The target is transcription initiation factor TFIID subunit 14 from Saccharomyces cerevisiae.

Target sequence: SVKGSVDLEKLAFGLTKLNEDDLVGVVQMVTDNKTPEMNVTNNVEEGEFIIDLYSLPEGLLKSLWDYVKKNT

Starting antibody Fv, numbered sequentially along each chain: VH: QVQLVQSGAEVKKPGASVKVSCKASGYTFTDFAISWVRQAPGQGIEWMGWILPYNGKTNYAQKVQGRVTMTTDRSTSTAYMDLRSLRSDDTAVYYCARFPSPTDPYKFVHSKRAVWGQGTTVTVSS VL: DVVMTQSPLSLPVTLGQPASISCRSSQSLVGSNGAPYLNWFQQRPGQSPRRLIYKISNRSSGVPDRFSGSGSGTDFTLKISRVEAEDVGFYYCMQATLLPYTFGGGTKVEIK

Folding the sequences together gives this model.
């Protein structure tokens, strides 16, 4: 449930609390830092965005956590 | 496109069981919980429970606890709801649905689209 | 269980006029351990329900911008800015924050 210094369950819950405008920032952050090892789905046509948090590098996880804390 | 297609209508006698299927397509089946709800004639909607296809975990509404079993078959992307010891007040249209809620504690899932199956009418009469 | 109370139960409206539906929960839906999963569904005559609004105020894909949701805590509102003939049907609020998930009793919208 923790990867690096980030509690993934808390991060997942925090992400659900973001409004649509702030979620755009998450999509951008993940897209800008995408690597082949990351399991991310961004299906614009179906309006679906799915992140396997465990597949993200620790630096990106910390950035996402900081973003969630700032915007919730 | 995302679809949930349910099995056909059933007519049952009190005391029997019914098993309704819900075949999912157009998305990764293990990414979302499948909820089951029902709507009795002329009444509102009642949530019965959900199943998480990823690990088979379930949560059942108290009113049906002990009489319902929800399962999935990941190889066919199909969810099942088995309701036992049927009574006349179980007569309803049963729906499967994908509701927007967290399913896997290590995944963030966001969807602008909710999907309901077409409904399965179950009639329980003597 | 969280009780969801909708008002009005029946809402006759004139085409082109606004409509407003209220939903109240018996417990706060945005407490310290709850996600704000308050949804609005539309069920047209003879059809399955479809989601209009999720997480209080977000429109689902394909939902016209005349539909909007608002609210917090225990009080939530669905508004239709200009009612069209296709808007006839039942509307339900639903909370998916606390188990068991629960629905409001429904509001029938019809053209007078």
């Amino acid at each position: 449930s923790v990867k690096g210094s980030v509690d993934l369950e808390k991060l997942a819950f925090g992400l659900t609390k973001l409004n649509e405008d702030d979620l755009v920032g998450v999509v951008q952050m993940v897209t800008d830092n995408k690597t082949p090892e990351m399991n991310v789905t961004n299906n614009v046509e179906e309006g679906e965005f799915i992140i396997d948090l465990y597949s993200l590098p620790e630096g990106l996880l910390k950035s996402l956590w900081d973003y969630v804390k700032k915007n919730t | 496109q995302v679809q949930l297609v349910q099995s056909g209508a059933e007519v049952k006698k009190p005391g029997a069981s019914v098993k309704v299927s819900c075949k999912a397509s157009g998305y990764t089946f293990t990414d979302f919980a499948i909820s089951w709800v029902r709507q009795a004639p002329g009444q509102g909607i009642e949530w019965m429970g959900w199943i998480l296809p990823y690990n088979g975990k379930t949560n059942y509404a108290q009113k049906v606890q002990g009489r319902v079993t929800m399962t999935t078959d990941r190889s066919t992307s199909t969810a099942y709801m088995d309701l036992r010891s049927l009574r006349s007040d179980d007569t309803a249209v049963y729906y499967c649905a994908r509701f927007p809620s967290p399913t896997d504690p290590y995944k963030f899932v966001h969807s602008k689209r909710a999907v309901w199956g077409q409904g399965t009418t179950v009639t329980v009469s003597s | 269980d969280v009780v969801m109370t909708q008002s009005p139960l029946s809402l006759p409206v004139t085409l082109g006029q606004p409509a407003s539906i209220s939903c109240r929960s018996s417990q706060s839906l945005v407490g310290s351990n709850g996600a704000p999963y308050l949804n609005w569904f539309q069920q047209r005559p003879g059809q399955s329900p479809r989601r209009l609004i999720y997480k209080i105020s977000n429109r689902s894909s394909g939902v016209p911008d005349r539909f909007s949701g608002s609210g917090s805590g225990t009080d939530f509102t669905l508004k239709i800015s200009r009612v069209e003939a296709e808007d006839v049907g039942f509307y339900y609020c639903m909370q998916a924050t606390l188990l068991p998930y629960t629905f409001g009793g429904g509001t029938k919208v019809e053209i007078k």

Every structure and outcome here reflects how a prediction model sees the interface, and none is a laboratory measurement.

Heavy-chain D31V + light-chain N58L ranks far worse than the starting design, the initial reference. In that design, Asp31 in CDR-H1 rests against target Ile50, and Asn58 in CDR-L2 against target Glu20. Both polar side chains become hydrophobic, but the mutant cannot be placed reliably on the target, so the responsible substitution is unknown.

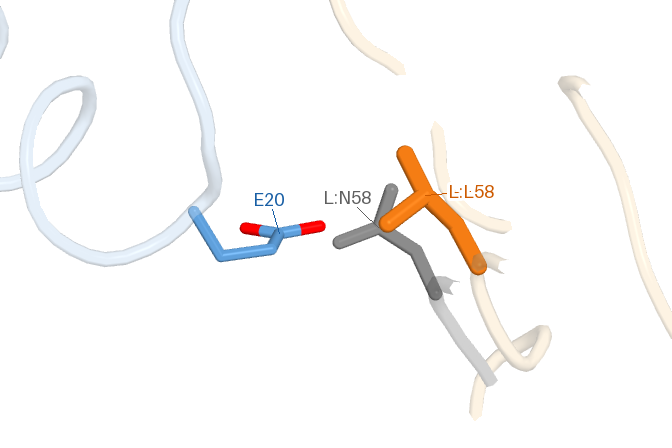
Light-chain N58L beside target Glu20, with the old side chain gray, the new one orange and the target blue. Throughout, dashed lines are the polar contacts of just the one model drawn; the description keeps to bonds found in a majority of the models.

With heavy-chain Y106E + light-chain K55F, predicted affinity falls. Glu106 in CDR-H3 keeps the tyrosine's backbone hydrogen bond to target Leu53 and adds hydrogen bonds to Ser1, but puts a negative charge near target Glu9. Phe55 touches target Thr16 without the lysine's hydrogen bond to its backbone. Either substitution could account for the loss.

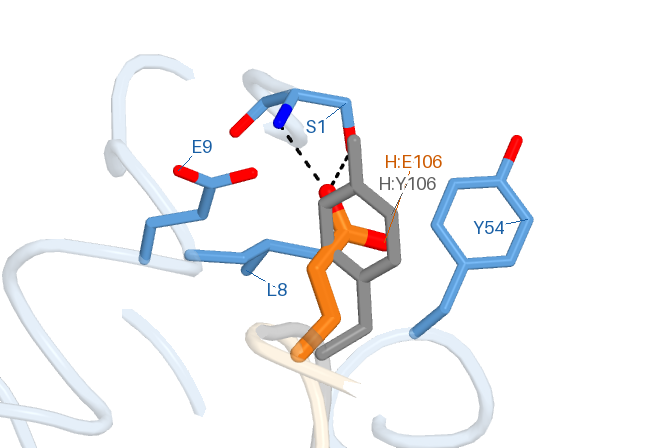
Heavy-chain Y106E with target Ser1, Leu8, Glu9 and Tyr54.

Heavy-chain F108M is a large predicted loss. Phe108 in CDR-H3 nestles among target Leu15, Thr16, Leu23, Phe49 and Ile51, and its backbone hydrogen-bonds to Ile51. With methionine, no dependable complex emerges. This mostly hydrophobic pocket between helix and strand probably needs the broad, rigid ring more than hydrophobicity alone.

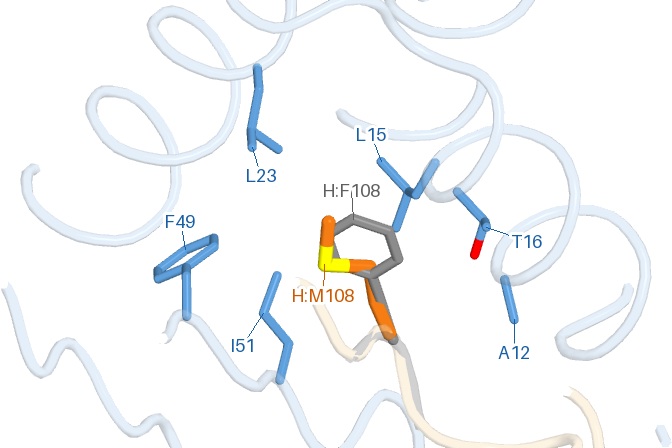
Heavy-chain F108M among target Leu15, Thr16, Leu23, Phe49 and Ile51.

Heavy-chain V109I + light-chain A35P ranks better and becomes the reference. Ile109 lies against target Ile50 as valine did, while Pro35, like alanine, only grazes target Phe13 and Thr16. Nearby, heavy-chain Tyr106 gains contact with target Glu9 and Tyr54, and heavy-chain Ser111 hydrogen-bonds to target Glu48. Fuller packing by isoleucine or a stiffer CDR-L1 may help, though neither is tested alone.

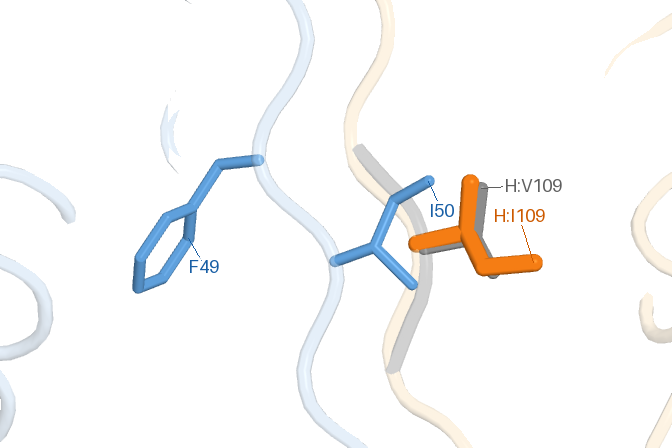
Heavy-chain V109I with target Phe49 and Ile50.

Predicted affinity falls sharply for heavy-chain P105M + F108V + light-chain N33L. In the reference, Pro105 skims target Leu8, Glu9 and Ala12, and Asn33 skims target Phe13. The mutant has no trustworthy placement. Valine probably underfills the pocket of Phe108, although losing the proline could also loosen the loop.

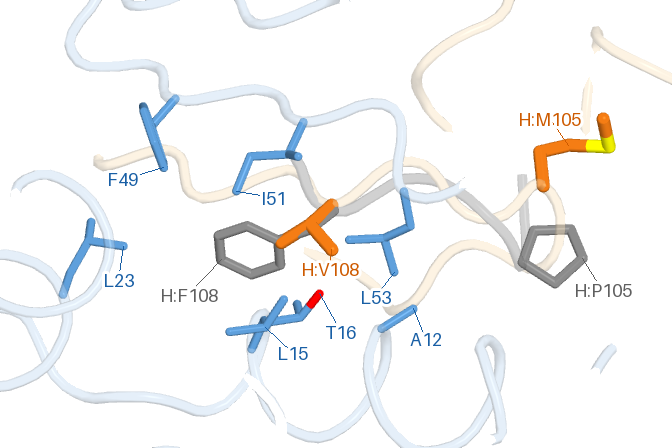
Heavy-chain P105M + F108V with target Ala12, Leu15, Leu23, Phe49 and Ile51.

Heavy-chain Y106I + light-chain K55V is predicted to diminish binding greatly. The mutant gives up the tyrosine that touches target Ser1, Leu8 and Tyr54 and hydrogen-bonds to Glu9, along with the lysine that bonds to the backbone of target Thr16. Neither new side chain can form hydrogen bonds, but the complex is too uncertain to show which loss matters more.

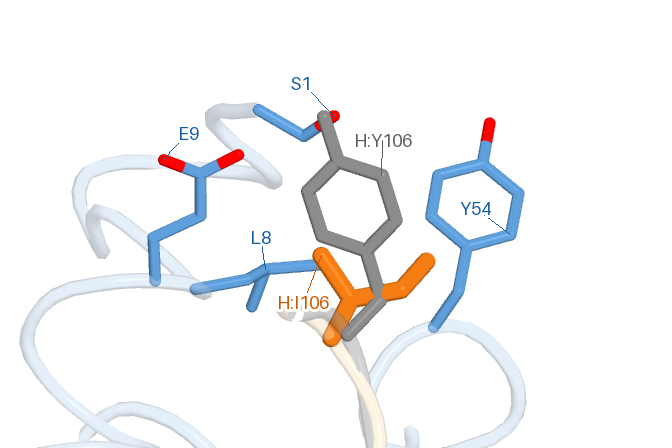
Heavy-chain Y106I near target Ser1, Leu8, Glu9 and Tyr54.

The mutant with heavy-chain P105I + F108V + light-chain N33S ranks far worse. Its position on the target is unresolved. Since Pro105 and Asn33 make only marginal contacts in the reference, removal of the well-packed Phe108 ring is again the likeliest cause.

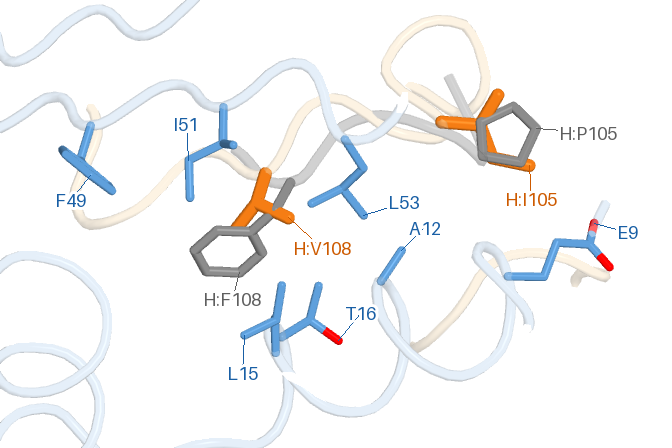
Heavy-chain P105I + F108V with target Glu9, Ala12, Leu15, Phe49 and Ile51.

A large predicted loss follows from heavy-chain D31Y + R98Y + P105M. Asp31 only brushes target Ile50 in the reference and Pro105 is peripheral, whereas Arg98 forms a salt bridge with target Glu48. Tyrosine cannot supply that charge. This is a plausible explanation, but the substitutions come together and yield no reliable structure to inspect.

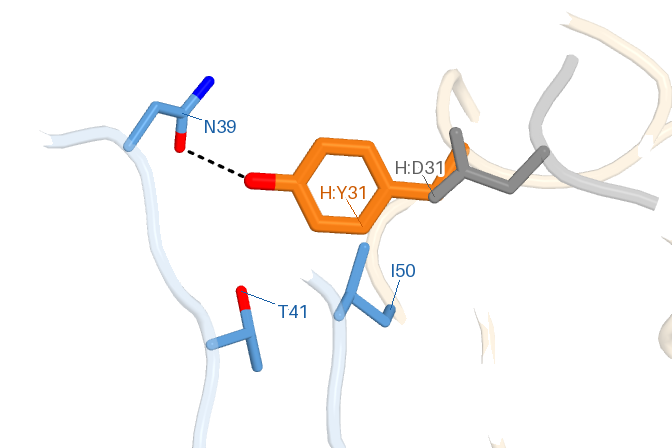
Heavy-chain D31Y with target Asn39, Thr41 and Ile50.

Heavy-chain Y106I alone ranks worse. Ile106 retains contact with target Leu8 and the backbone bond to Leu53, but loses Ser1, Glu9 and Tyr54. Heavy-chain Lys112 also stops packing against target Gly47. The drop is smaller than when light-chain K55V accompanies this substitution, suggesting that Lys55 and its hydrogen bond contribute.

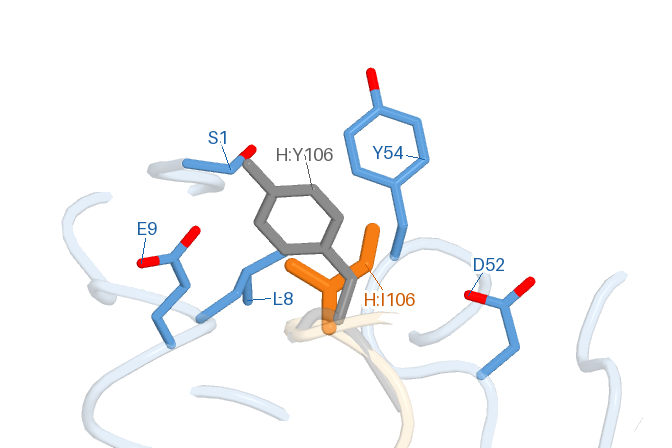
Heavy-chain Y106I with target Ser1, Leu8, Glu9, Asp52 and Tyr54.

Heavy-chain R113M + light-chain P36L leaves predicted affinity about level, and the reference stays. Met113 trades the arginine's salt bridge to target Glu46 for packing against both Glu46 and Glu48, and heavy-chain Phe32 also reaches Glu48. Leu36 loses the proline's faint contact with target Thr16. The added packing may offset the missing charge pair.

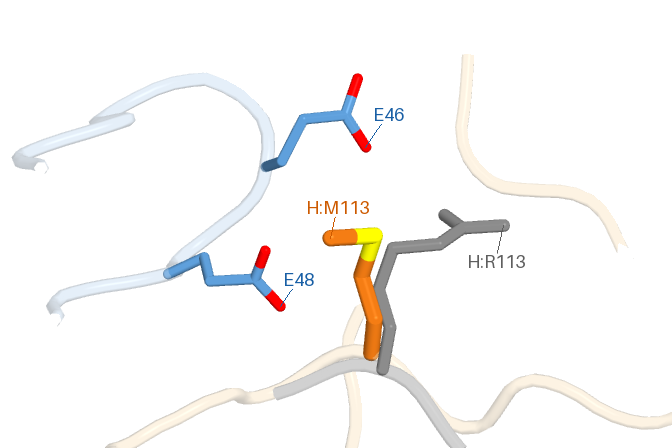
Heavy-chain R113M beside target Glu46 and Glu48.

Predicted affinity rises with heavy-chain Y27W + Y106S + light-chain N33D, the new reference. Ser106 keeps only the backbone bond to target Leu53. Neither residue at position 27 makes a lasting target contact, and Asp33 grazes target Phe13 as asparagine did. Light-chain Lys55 gains packing against target Thr16, but the contacts do not readily explain the improvement. In this combination, the Tyr106 ring is dispensable.

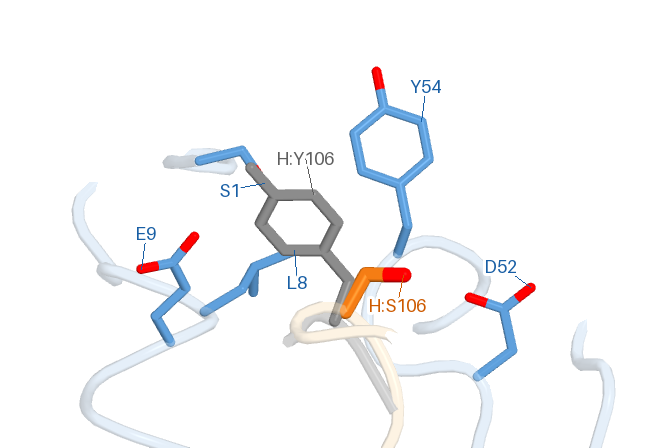
Heavy-chain Y106S with target Ser1, Leu8, Glu9, Asp52 and Tyr54.

Heavy-chain R113K + light-chain N58Y ranks about the same and is not carried forward. Lys113 preserves the salt bridge to target Glu46, as its charge would suggest. Tyr58 stays against target Glu20 and adds hydrogen bonds to the backbone of Asn19 and Glu20, while light-chain Lys55 loses its packing on target Thr16. The extra bonds bring no net predicted gain.

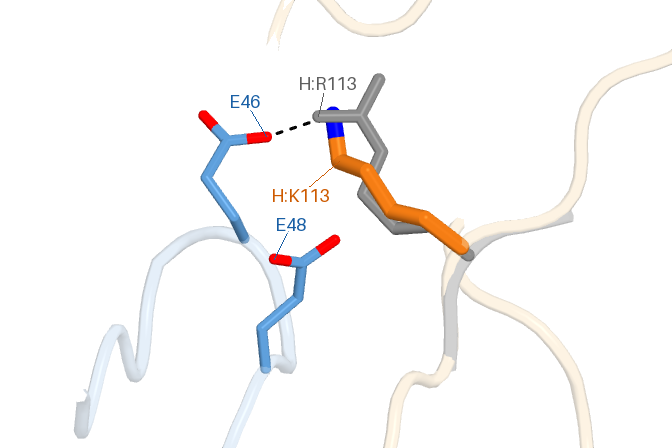
Heavy-chain R113K beside target Glu46 and Glu48.

For heavy-chain F108I + light-chain Y37F + N58E, predicted affinity falls steeply. No credible binding arrangement is found. Branched isoleucine may fit the Phe108 pocket poorly, and Glu58 could repel target Glu20, which the asparagine touches. Tyr37 has only a glancing contact with target Thr16 in the reference, making it a less obvious cause.

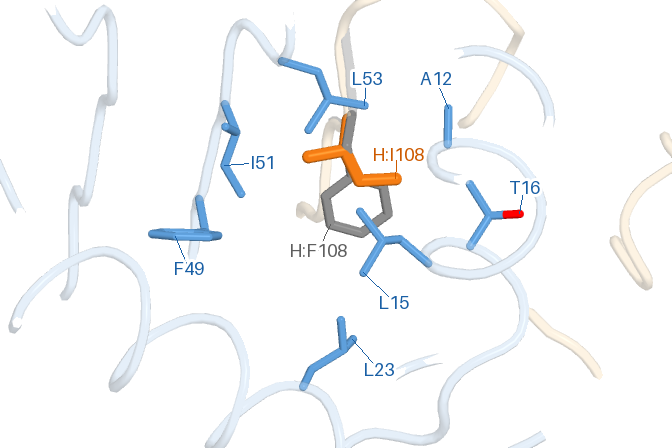
Heavy-chain F108I among target Leu15, Thr16, Leu23, Phe49 and Ile51.

Heavy-chain S101G + S106D + light-chain A96S is predicted to leave binding essentially unchanged, so the reference stands. Asp106 keeps the backbone bond to target Leu53, adds hydrogen bonds to Ser1 and touches Leu8. Positions 101 and 96 have no stable target contact before or after. Light-chain Asn58 gains a hydrogen bond to target Glu20, while light-chain Lys55 loses packing against target Thr16. Extra contacts near the target's N-terminal end appear to offer little here.

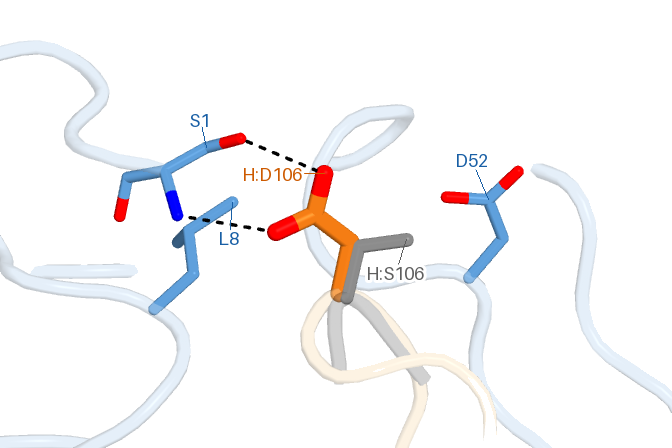
Heavy-chain S106D with target Ser1, Leu8 and Asp52.

Heavy-chain P100N is predicted to boost binding and is kept. Neither proline nor asparagine has a persistent target contact. Further along CDR-H3, Lys107 gains packing against target Ile51, while light-chain Lys55 loses its packing on target Thr16. The effect seems indirect: releasing the proline's backbone constraint may let the loop settle better along the target strand.

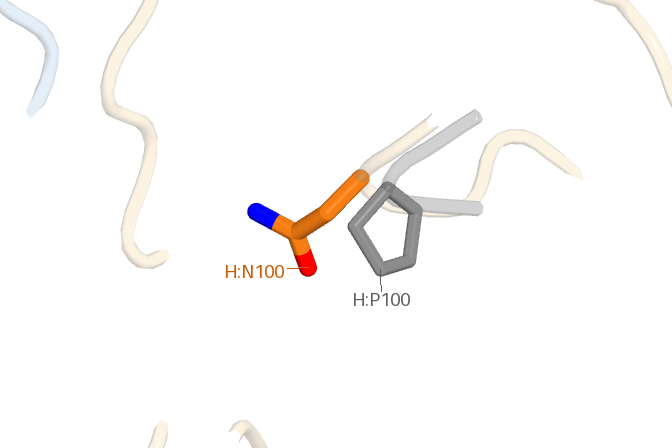
Heavy-chain P100N, with no target residue near enough to draw.

This mutant is the best overall, ranking far better than the start, with a confidently predicted interface. It carries heavy-chain Y27W + P100N + Y106S + V109I and light-chain N33D + A35P.

Final design: VH: QVQLVQSGAEVKKPGASVKVSCKASGWTFTDFAISWVRQAPGQGIEWMGWILPYNGKTNYAQKVQGRVTMTTDRSTSTAYMDLRSLRSDDTAVYYCARFNSPTDPSKFIHSKRAVWGQGTTVTVSS VL: DVVMTQSPLSLPVTLGQPASISCRSSQSLVGSDGPPYLNWFQQRPGQSPRRLIYKISNRSSGVPDRFSGSGSGTDFTLKISRVEAEDVGFYYCMQATLLPYTFGGGTKVEIK

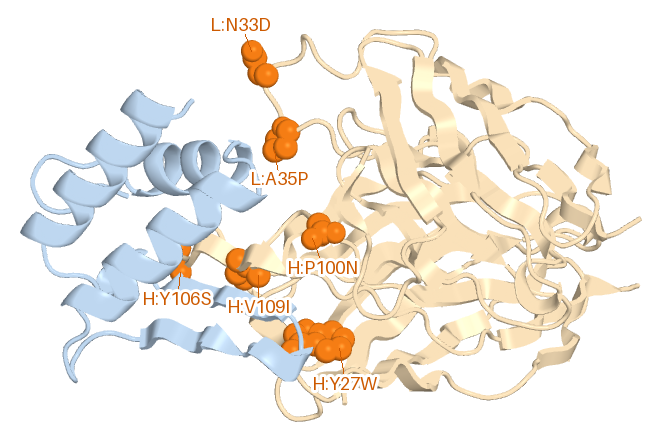
The final complex, with the target pale blue, the binder pale orange and side chains that differ from the start as orange spheres.

The predictions favor a CDR-H3 that runs along the target strand, with heavy-chain residues 106, 108, 110 and 112 making backbone hydrogen bonds to target Leu53, Ile51, Phe49 and Gly47. On the heavy chain, they favor phenylalanine at 108 in the hydrophobic pocket and a branched hydrophobic residue at 109 against target Ile50. Asparagine is preferred to proline at 100, and serine suffices at 106 in the final combination.

The target's acidic residues meet complementary partners: heavy-chain Arg98 and Ser111 at Glu48, heavy-chain His110 and light-chain Tyr54 at Glu20, and heavy-chain Arg113 at Glu46. Position 113 also tolerates lysine or methionine in the mutants tried. The predictions argue against replacing heavy-chain Phe108 or putting isoleucine at heavy-chain 106 and, less certainly, against removing heavy-chain Arg98 or making light-chain Lys55 hydrophobic.